# Interface substitutions in a minibinder against a helix-turn-helix regulator

The target was a helix-turn-helix transcriptional regulator from Flavobacteriaceae.

Target sequence: MHLIGTKWKPLILFHLLEGAQRSGILQKKIIGISNKMFTQTVRELEKDGLISRKIFPVVPPRVEYKLSTRGKSLEKILRSLDSWGANDCQN

Starting minibinder sequence: SSIKDSIAELIKLLRKEVKEPGDSSSESLVKTLASIFKFAVERSVSPKIREKFRPKIDKLFKELYKTAKSGVIKSAAAKFLELIEEYAKEIKEQ

Computed backbone of the complex, before any changes:
Amino acid sequence: MHLIGTKWKPLILFHLLEGAQRSGILQKKIIGISNKMFTQTVRELEKDGLISRKIFPVVPPRVEYKLSTRGKSLEKILRSLDSWGANDCQN
Amino acid sequence: SSIKDSIAELIKLLRKEVKEPGDSSSESLVKTLASIFKFAVERSVSPKIREKFRPKIDKLFKELYKTAKSGVIKSAAAKFLELIEEYAKEIKEQ
Repeated sequence: MHLIGTKWKPLILFHLLEGAQRSGILQKKIIGISNKMFTQTVRELEKDGLISRKIFPVVPPRVEYKLSTRGKSLEKILRSLDSWGANDCQN
Repeated sequence: SSIKDSIAELIKLLRKEVKEPGDSSSESLVKTLASIFKFAVERSVSPKIREKFRPKIDKLFKELYKTAKSGVIKSAAAKFLELIEEYAKEIKEQ
């Protein structure tokens, strides 16, 4: 899309409020996101210091993402986004 | 309402960034707050509010991504704050 994949950042951050998640599982929770857009978005969030990547010393290695301290500071905002959908009323 | 709570929190965080212009981490936070705000506006139940604010948000994103300089981000953050406060006023009156 134009300037930004604007909905992907808040959605990824929202799901990471539940704790660290494997990359593939996290991607599946974001309905409609492509592999390319997911990879780009998590790289942007990591570069901006909002999430961190963990590579666990297990065999085979697994990659997880989690909120950084700065990312966690957004918790209150992110949780209220969820309730916005519940208030989507019609006439 | 939960949308009012979200907007109040965004205003609080954004005022801090405008008052204390920061490093590259502040740029990341301002951009993320803008993404959250756009997401909130797009989920608004009022089509009039969505149509009024969508082009203003698009203009803000152009300014946020035009350069990476901290002086530019402070100016964009101030414009962002003005836009959020306008939005808050509109949803409060309805």

All structures and binding outcomes reported here were predicted by computation, not measured.

## 1. S35I and Y65K

Together, S35I in binder helix 2 and Y65K in helix 3 raised predicted affinity. Ser35 had only grazed target Thr6, Lys9 and Pro10, whereas Ile35 rested against Thr6 and Pro10. Lys65 gave up the faint contact between Tyr65 and target Lys9, which now hydrogen-bonded to binder Thr32. Better packing by the branched isoleucine was a plausible cause, although neither substitution was isolated. This variant became the baseline.

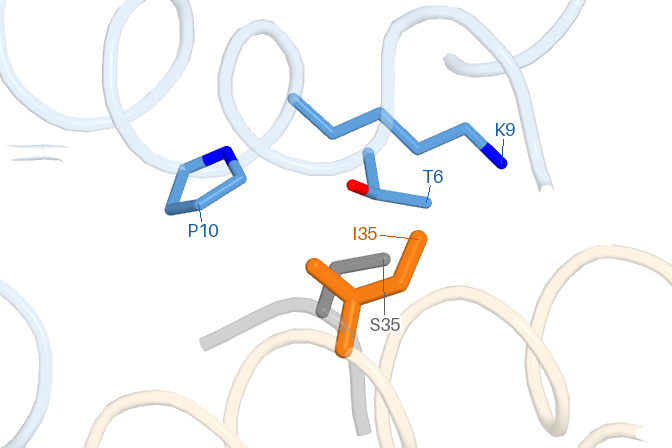
S35I beside target Thr6, Lys9 and Pro10, with the old side chain in gray, the new one in orange and target residues in blue. Here and below, any dashes link polar atoms that lie close in one sampled model; the text goes by what most predictions agree on, which may be fewer bonds.

## 2. R43I

With R43I in helix 2, predicted affinity fell sharply, and the baseline was retained. Arg43 had made only marginal contact with target Leu81 and Trp84, yet the variant could not be placed reliably on the target. Those light contacts did not explain so large a loss.

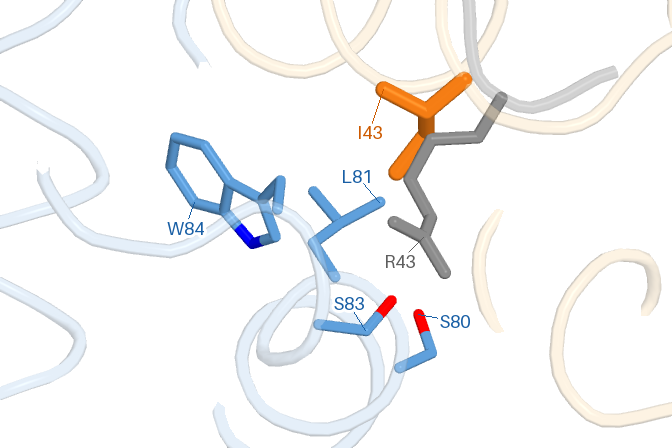
R43I near target Ser80, Leu81 and Trp84, with the variant superimposed on the baseline pose.

## 3. I35T

The helix 2 substitution I35T was predicted to stabilize the complex greatly. Ile35 had lain against target Thr6 and Pro10; Thr35 kept Pro10, settled against target Gly5 and hydrogen-bonded to its backbone. Binder Lys38 also gained a bond to that backbone, and binder Phe39 picked up target Thr6. Threonine probably suited this loop because it combines a branched shape for packing with a hydroxyl for the accessible glycine backbone. It was carried forward.

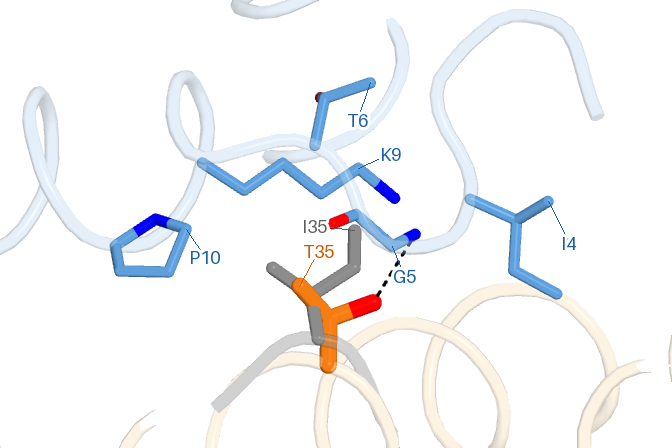
I35T with target Gly5, Thr6 and Pro10.

## 4. K38E and F39H

Combining K38E and F39H in helix 2 gave much lower predicted affinity, and neither was kept. Glu38 bonded to the backbone of target His2 in place of Gly5, and binder Thr35 lost its Gly5 bond too. His39 retained target Lys7 but exchanged Thr6 and Leu81 for Leu3 and Trp84. The new contacts apparently could not replace the grip on the target's Gly5 loop, though either the charge reversal or the more polar ring could have been responsible.

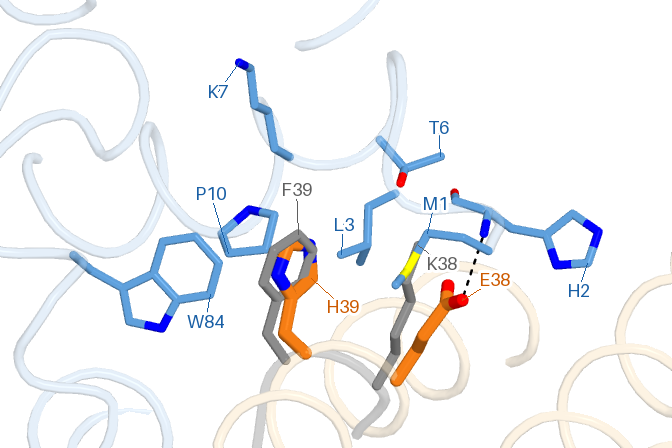
K38E and F39H with target His2, Leu3, Lys7 and Trp84.

## 5. L29E and A40M

L29E and A40M, both in helix 2, were predicted to destabilize the complex severely and were discarded. Leu29 had nestled against target Leu50 and Arg70, with its backbone bonded to target Asp48, while Ala40 had met target Ile77. No dependable binding arrangement emerged for the variant. A carboxylate beside that aspartate, or crowding by the longer methionine, might have contributed.

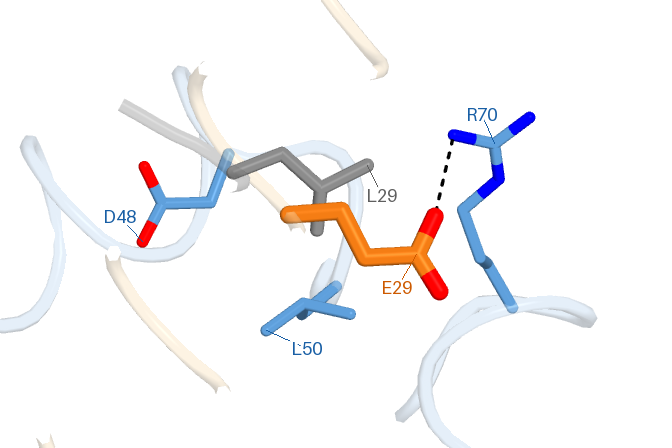
L29E with target Asp48, Leu50 and Arg70.

## 6. T35S and F61M

When T35S in helix 2 accompanied F61M in helix 3, predicted affinity fell steeply. Ser35 merely brushed target Thr6, losing the Gly5 bond and the packing against Gly5 and Pro10. Met61 did not maintain the contacts of Phe61 with target Ile4 and Gly5. Both substitutions withdrew nonpolar surface from the same loop, so their effects could not be separated. The baseline stood.

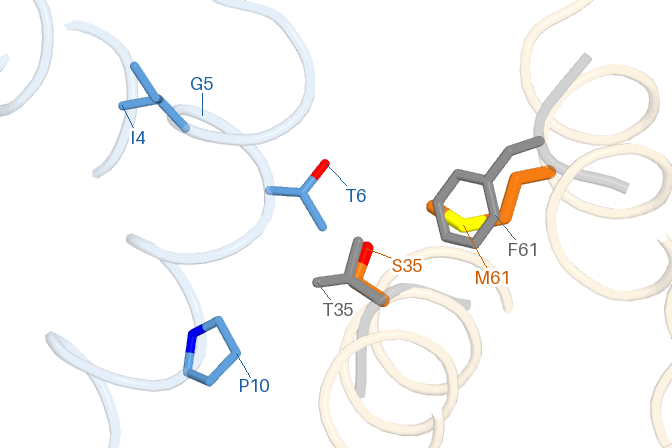
T35S and F61M beside target Ile4, Gly5, Thr6 and Pro10.

## 7. A40V

A40V in helix 2 left predicted affinity essentially unchanged. Valine preserved the alanine's contact with target Ile77 and also reached target Leu81. This hydrophobic patch seemed to accommodate the extra bulk without rewarding it, and Ala40 stayed in the baseline.

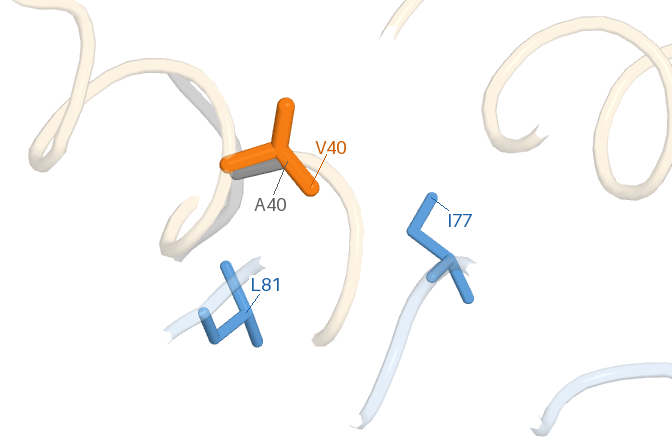
A40V with target Ile77 and Leu81.

## 8. S6F and K31M

For S6F in helix 1 with K31M in helix 2, predicted affinity was lower. Ser6 had hydrogen-bonded to the backbone of target Lys76 and Ile77; Phe6 instead lay across Ile77, Ser80 and Leu81. Met31 lost the lysine's contact with target Ile4. The binder shifted, perhaps to accommodate the ring, and its bonds from Leu29 to target Asp48 and from Thr32 to target Lys9 disappeared. Neither substitution was adopted.

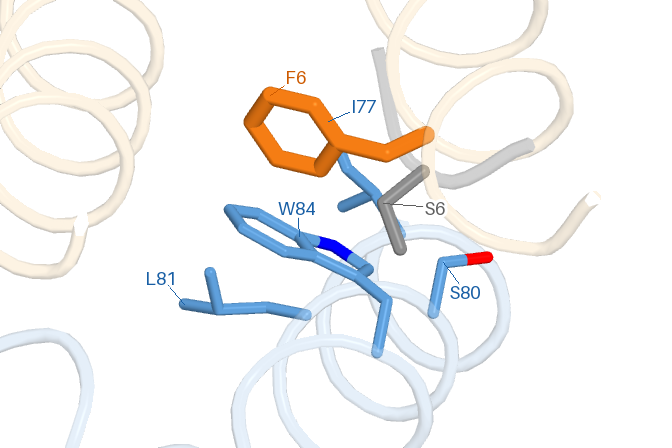
S6F near target Ile77, Ser80 and Leu81, with the previous binder superimposed on the new pose.

## 9. I3L and S6G

With I3L and S6G in helix 1, predicted affinity rose, and this variant became the baseline. Leu3 remained peripheral, skimming target Ile77 as well as Ser80. Gly6 gave up the serine's bonds to the backbone of target Lys76 and Ile77. Meanwhile, binder Ile7 gained packing against Ile77 as binder Ala40 lost it. Removing a side chain may have let helix 1 sit more favorably, but the contacts did not clearly explain the gain or assign it to either substitution.

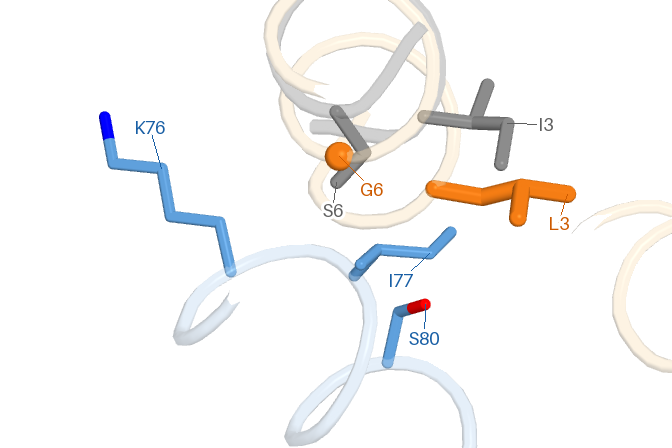
I3L and S6G with target Lys76, Ile77 and Ser80.

## 10. S28P and I36L

The helix 2 pair S28P and I36L lowered predicted affinity substantially and was dropped. Ser28 had contacted target Lys47 and hydrogen-bonded to Asp48, whereas Pro28 only leaned on Asp48. Leu36 kept target Ile77 and added Pro10, but the binder moved and its Leu29 backbone also lost its bond to Asp48. Proline has neither a hydroxyl nor an amide hydrogen to offer a carboxylate, which may account for part of the loss.

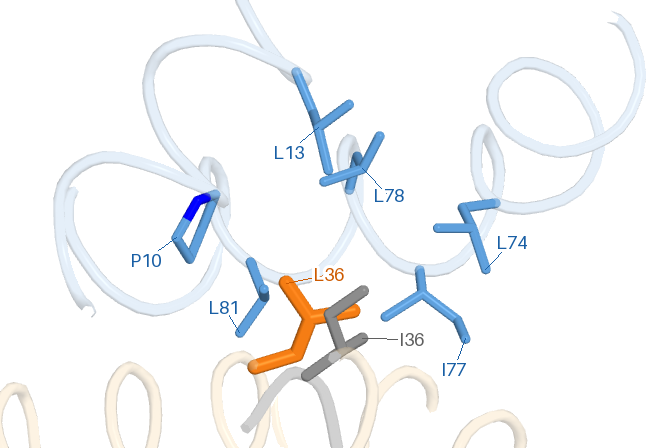
I36L among target Pro10, Leu74, Ile77 and Leu81.

## 11. S2P and L13K

Introducing S2P and L13K into helix 1 was predicted to destabilize the complex markedly. Pro2 firmed up a faint contact with target Ser80. Leu13 had rested against target Arg70 and Leu74; Lys13 kept Leu74 but traded Arg70 for packing and a hydrogen bond with Ser73. A positive charge may have been poorly suited to a site between an arginine and a leucine, although the proline could also have contributed. The baseline was unchanged.

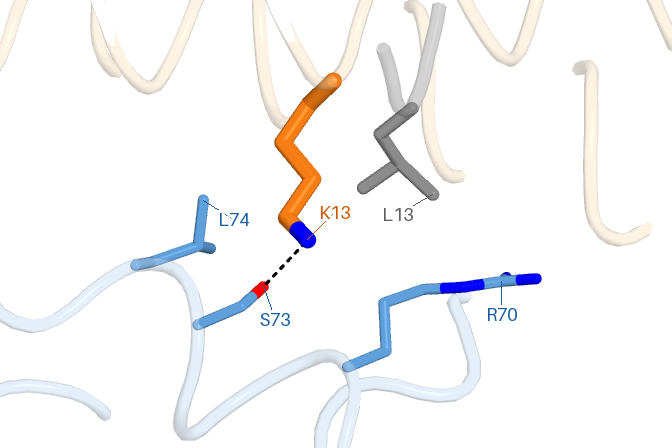
L13K with target Arg70, Ser73 and Leu74.

## 12. S2P and A40V

Pairing S2P in helix 1 with A40V in helix 2 made predicted affinity far lower, and neither was retained. Both positions had been marginal, but Pro2 now engaged target Ser83 and Trp84, and Val40 engaged target Leu81 and Trp84. The binder was displaced, separating its Ile7, Leu13 and Ser28 from target Ile77, Arg70 and Lys47, respectively. Because A40V alone had been neutral, albeit on an earlier baseline, the proline was the likelier cause.

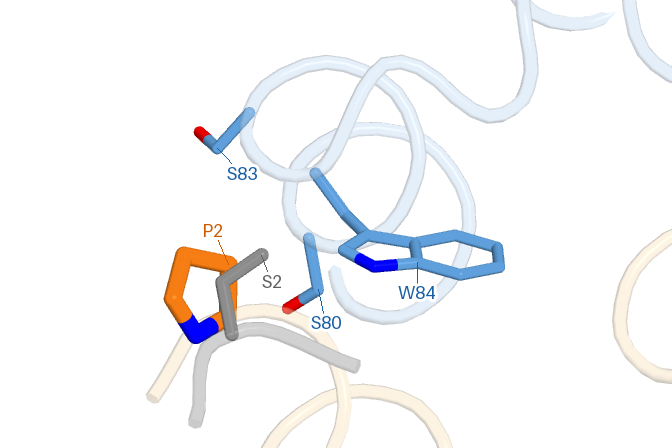
S2P near target Ser80, Ser83 and Trp84, with the previous binder overlaid on the new pose.

## 13. S25A and S28P

After S25A and S28P were made early in helix 2, predicted affinity fell considerably. Ser25 had grazed target Lys47, while Ala25 met target Arg70. Pro28 again replaced a hydrogen bond to target Asp48 with simple packing, the pose changed, and binder Leu29 lost its backbone bond. The resemblance to variant 10 implicated the proline without isolating it. Both serines were kept.

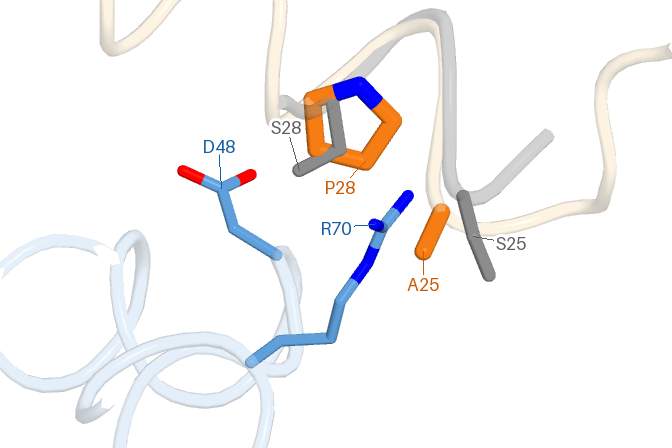
S25A and S28P beside target Asp48 and Arg70, with the previous binder aligned to the new pose.

## 14. D5G and S25E

D5G in helix 1 and S25E in helix 2 gave much lower predicted affinity and were set aside. Gly5 of the binder lost a slight contact with target Lys76, while Glu25 left target Lys47 and formed a salt bridge with Arg70. Elsewhere, packing was lost between binder Thr35 and Phe61 and target Gly5, and between binder Arg43 and target Leu81. These losses, or a helix loosened by glycine, may have outweighed the new charge pair.

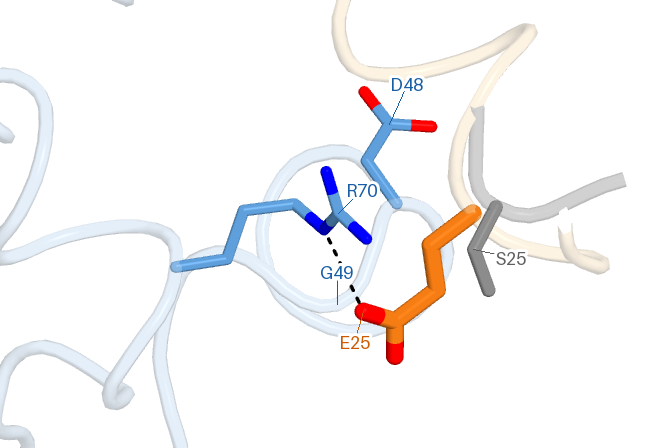
S25E near target Asp48, Gly49 and Arg70, with the previous binder overlaid on the new pose.

## 15. L33M and R43P

The variant carrying L33M and R43P in helix 2 had far lower predicted affinity and was not pursued. In the baseline, Leu33 lightly touched target Leu74, and Arg43 now lay against target Leu81 and Trp84. The variant's position on the target was too uncertain to assign contacts. Proline can distort a helix, but isoleucine had fared similarly, suggesting that the long, charged arginine itself mattered.

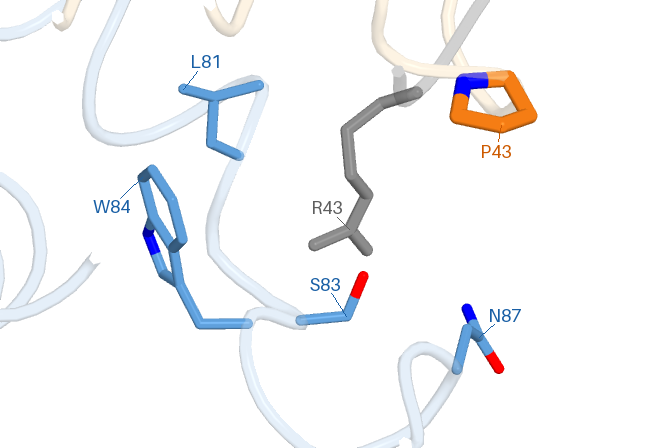
R43P near target Leu81, Ser83 and Trp84, with the variant placed on the baseline pose.

## 16. S24Q and L29Y

S24Q and L29Y in helix 2 were predicted to destabilize the complex strongly, so the baseline stood. Gln24, like the serine, only skimmed target Lys47. Tyr29 preserved the leucine's interactions and added packing against target Asp48. However, binder Leu13, Ser28 and Thr35 lost their packing against target Arg70, Lys47 and Gly5, respectively. The larger ring may have fitted locally at the expense of the surrounding interface.

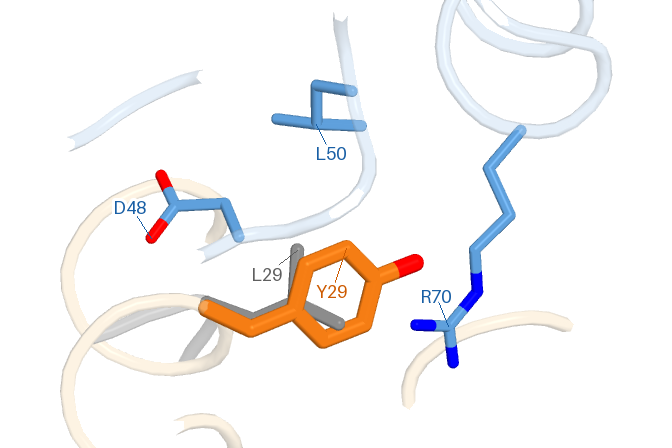
L29Y with target Asp48, Leu50 and Arg70.

## 17. L29M and F39R

With L29M and F39R in helix 2, predicted affinity fell a long way. Met29 still met target Leu50 and Arg70 but lacked the backbone bond to Asp48. Arg39 kept target Leu81 and reached Trp84, abandoning the phenylalanine's contacts with Thr6 and Lys7. These flexible side chains may have matched the surface less well than a branched leucine and a flat ring. Neither was carried forward.

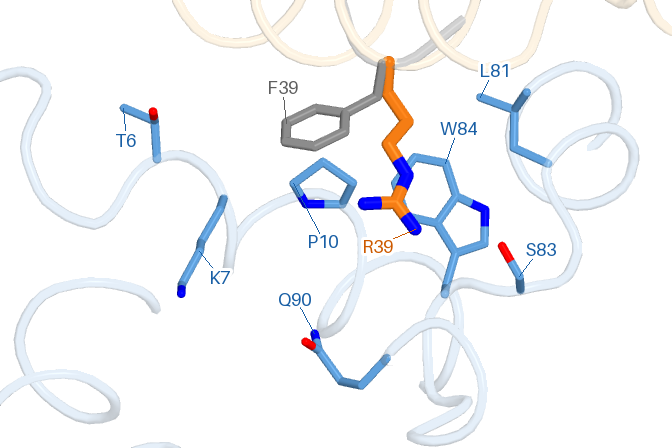
F39R among target Thr6, Lys7, Leu81 and Trp84.

## 18. T35S and K65E

Combining T35S in helix 2 with K65E in helix 3 lowered predicted affinity sharply, and both were rejected. Ser35 again lost target Gly5 and Pro10 and only grazed Thr6. Lys65, which by now rested against target Ile4, gave way to a glutamate with no stable contact. Alongside variant 6, this suggested that threonine's methyl group helped position its hydroxyl, although the charge reversal may have added to the loss.

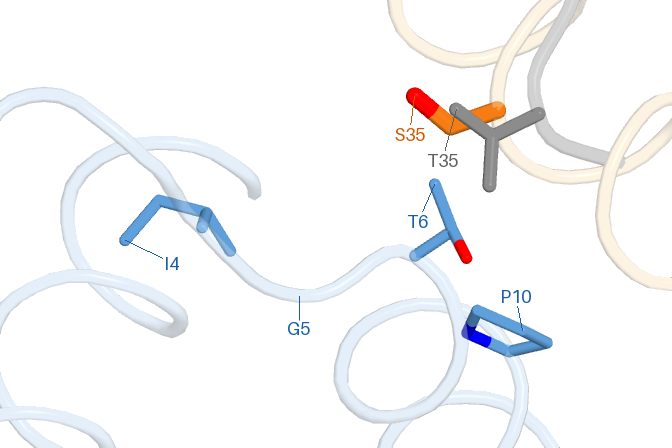
T35S with target Ile4, Gly5, Thr6 and Pro10.

## 19. L3I and L29F

For L3I in helix 1 with L29F in helix 2, predicted affinity was far below that of the baseline, which was retained. Ile3 remained peripheral, near target Ile77, Ser80 and Leu81. Phe29 kept target Leu50 and Arg70 but lost the backbone bond to Asp48. Binder Leu13, Ser28 and Thr35 lost the same packing as in variants 16 and 17, consistent with a poor fit for leucine's replacements at position 29.

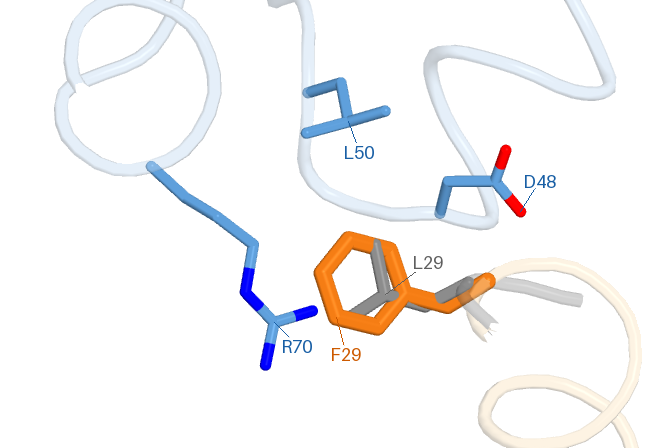
L29F with target Asp48, Leu50 and Arg70.

## Final design

Variant 9 was the best overall, with much higher predicted affinity than the starting design, from which it differed by I3L, S6G, S35T and Y65K.

Final sequence: SSLKDGIAELIKLLRKEVKEPGDSSSESLVKTLATIFKFAVERSVSPKIREKFRPKIDKLFKELKKTAKSGVIKSAAAKFLELIEEYAKEIKEQ

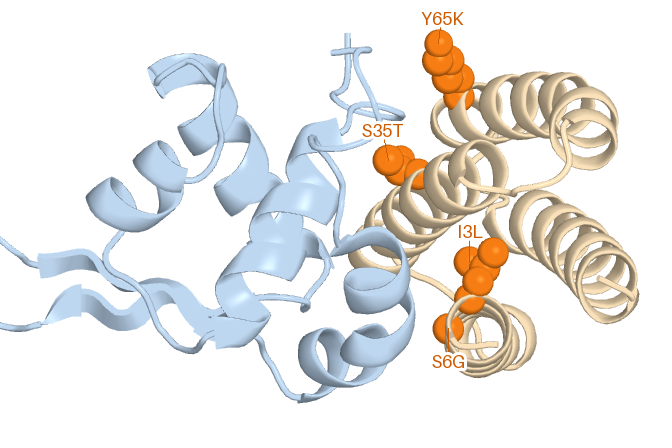
The whole final complex, with the target in pale blue, the binder in pale orange and side chains that differ from the start as orange spheres.

## What the predictions favor against this target

Binder helix 2 carried most of the modelled interface. The clearest preference was for threonine at position 35, whose branched, hydroxyl-bearing side chain combined packing against target Pro10 with a bond to the Gly5 backbone. Binder Lys38 and the nonpolar ring of Phe39 engaged the same target segment, while binder Lys31, Phe61, Leu64 and Lys65 surrounded target Ile4.

Around target Asp48, the predictions favored small hydrogen-bond donors, as in binder Ser28 and Thr32. They favored leucines at binder positions 13 and 29 against target Leu50, Arg70 and Leu74, and arginine at position 43 against target Leu81 and Trp84. Binder Ile7 and Ile36 supplied aliphatic cover for target Ile77, with a small residue preferred at position 6 and alanine sufficient at 40.

The predictions disfavored proline at binder positions 2, 28 and 43, serine at 35, aromatic or acidic residues or methionine at 29, lysine at 13, polar residues at 39, and charge reversal at 38 or 65. Most of these were tested in pairs, so their individual costs remained uncertain. Across the variants, added contacts generally did not raise predicted affinity when they came at the expense of the hold on target Gly5 or Asp48.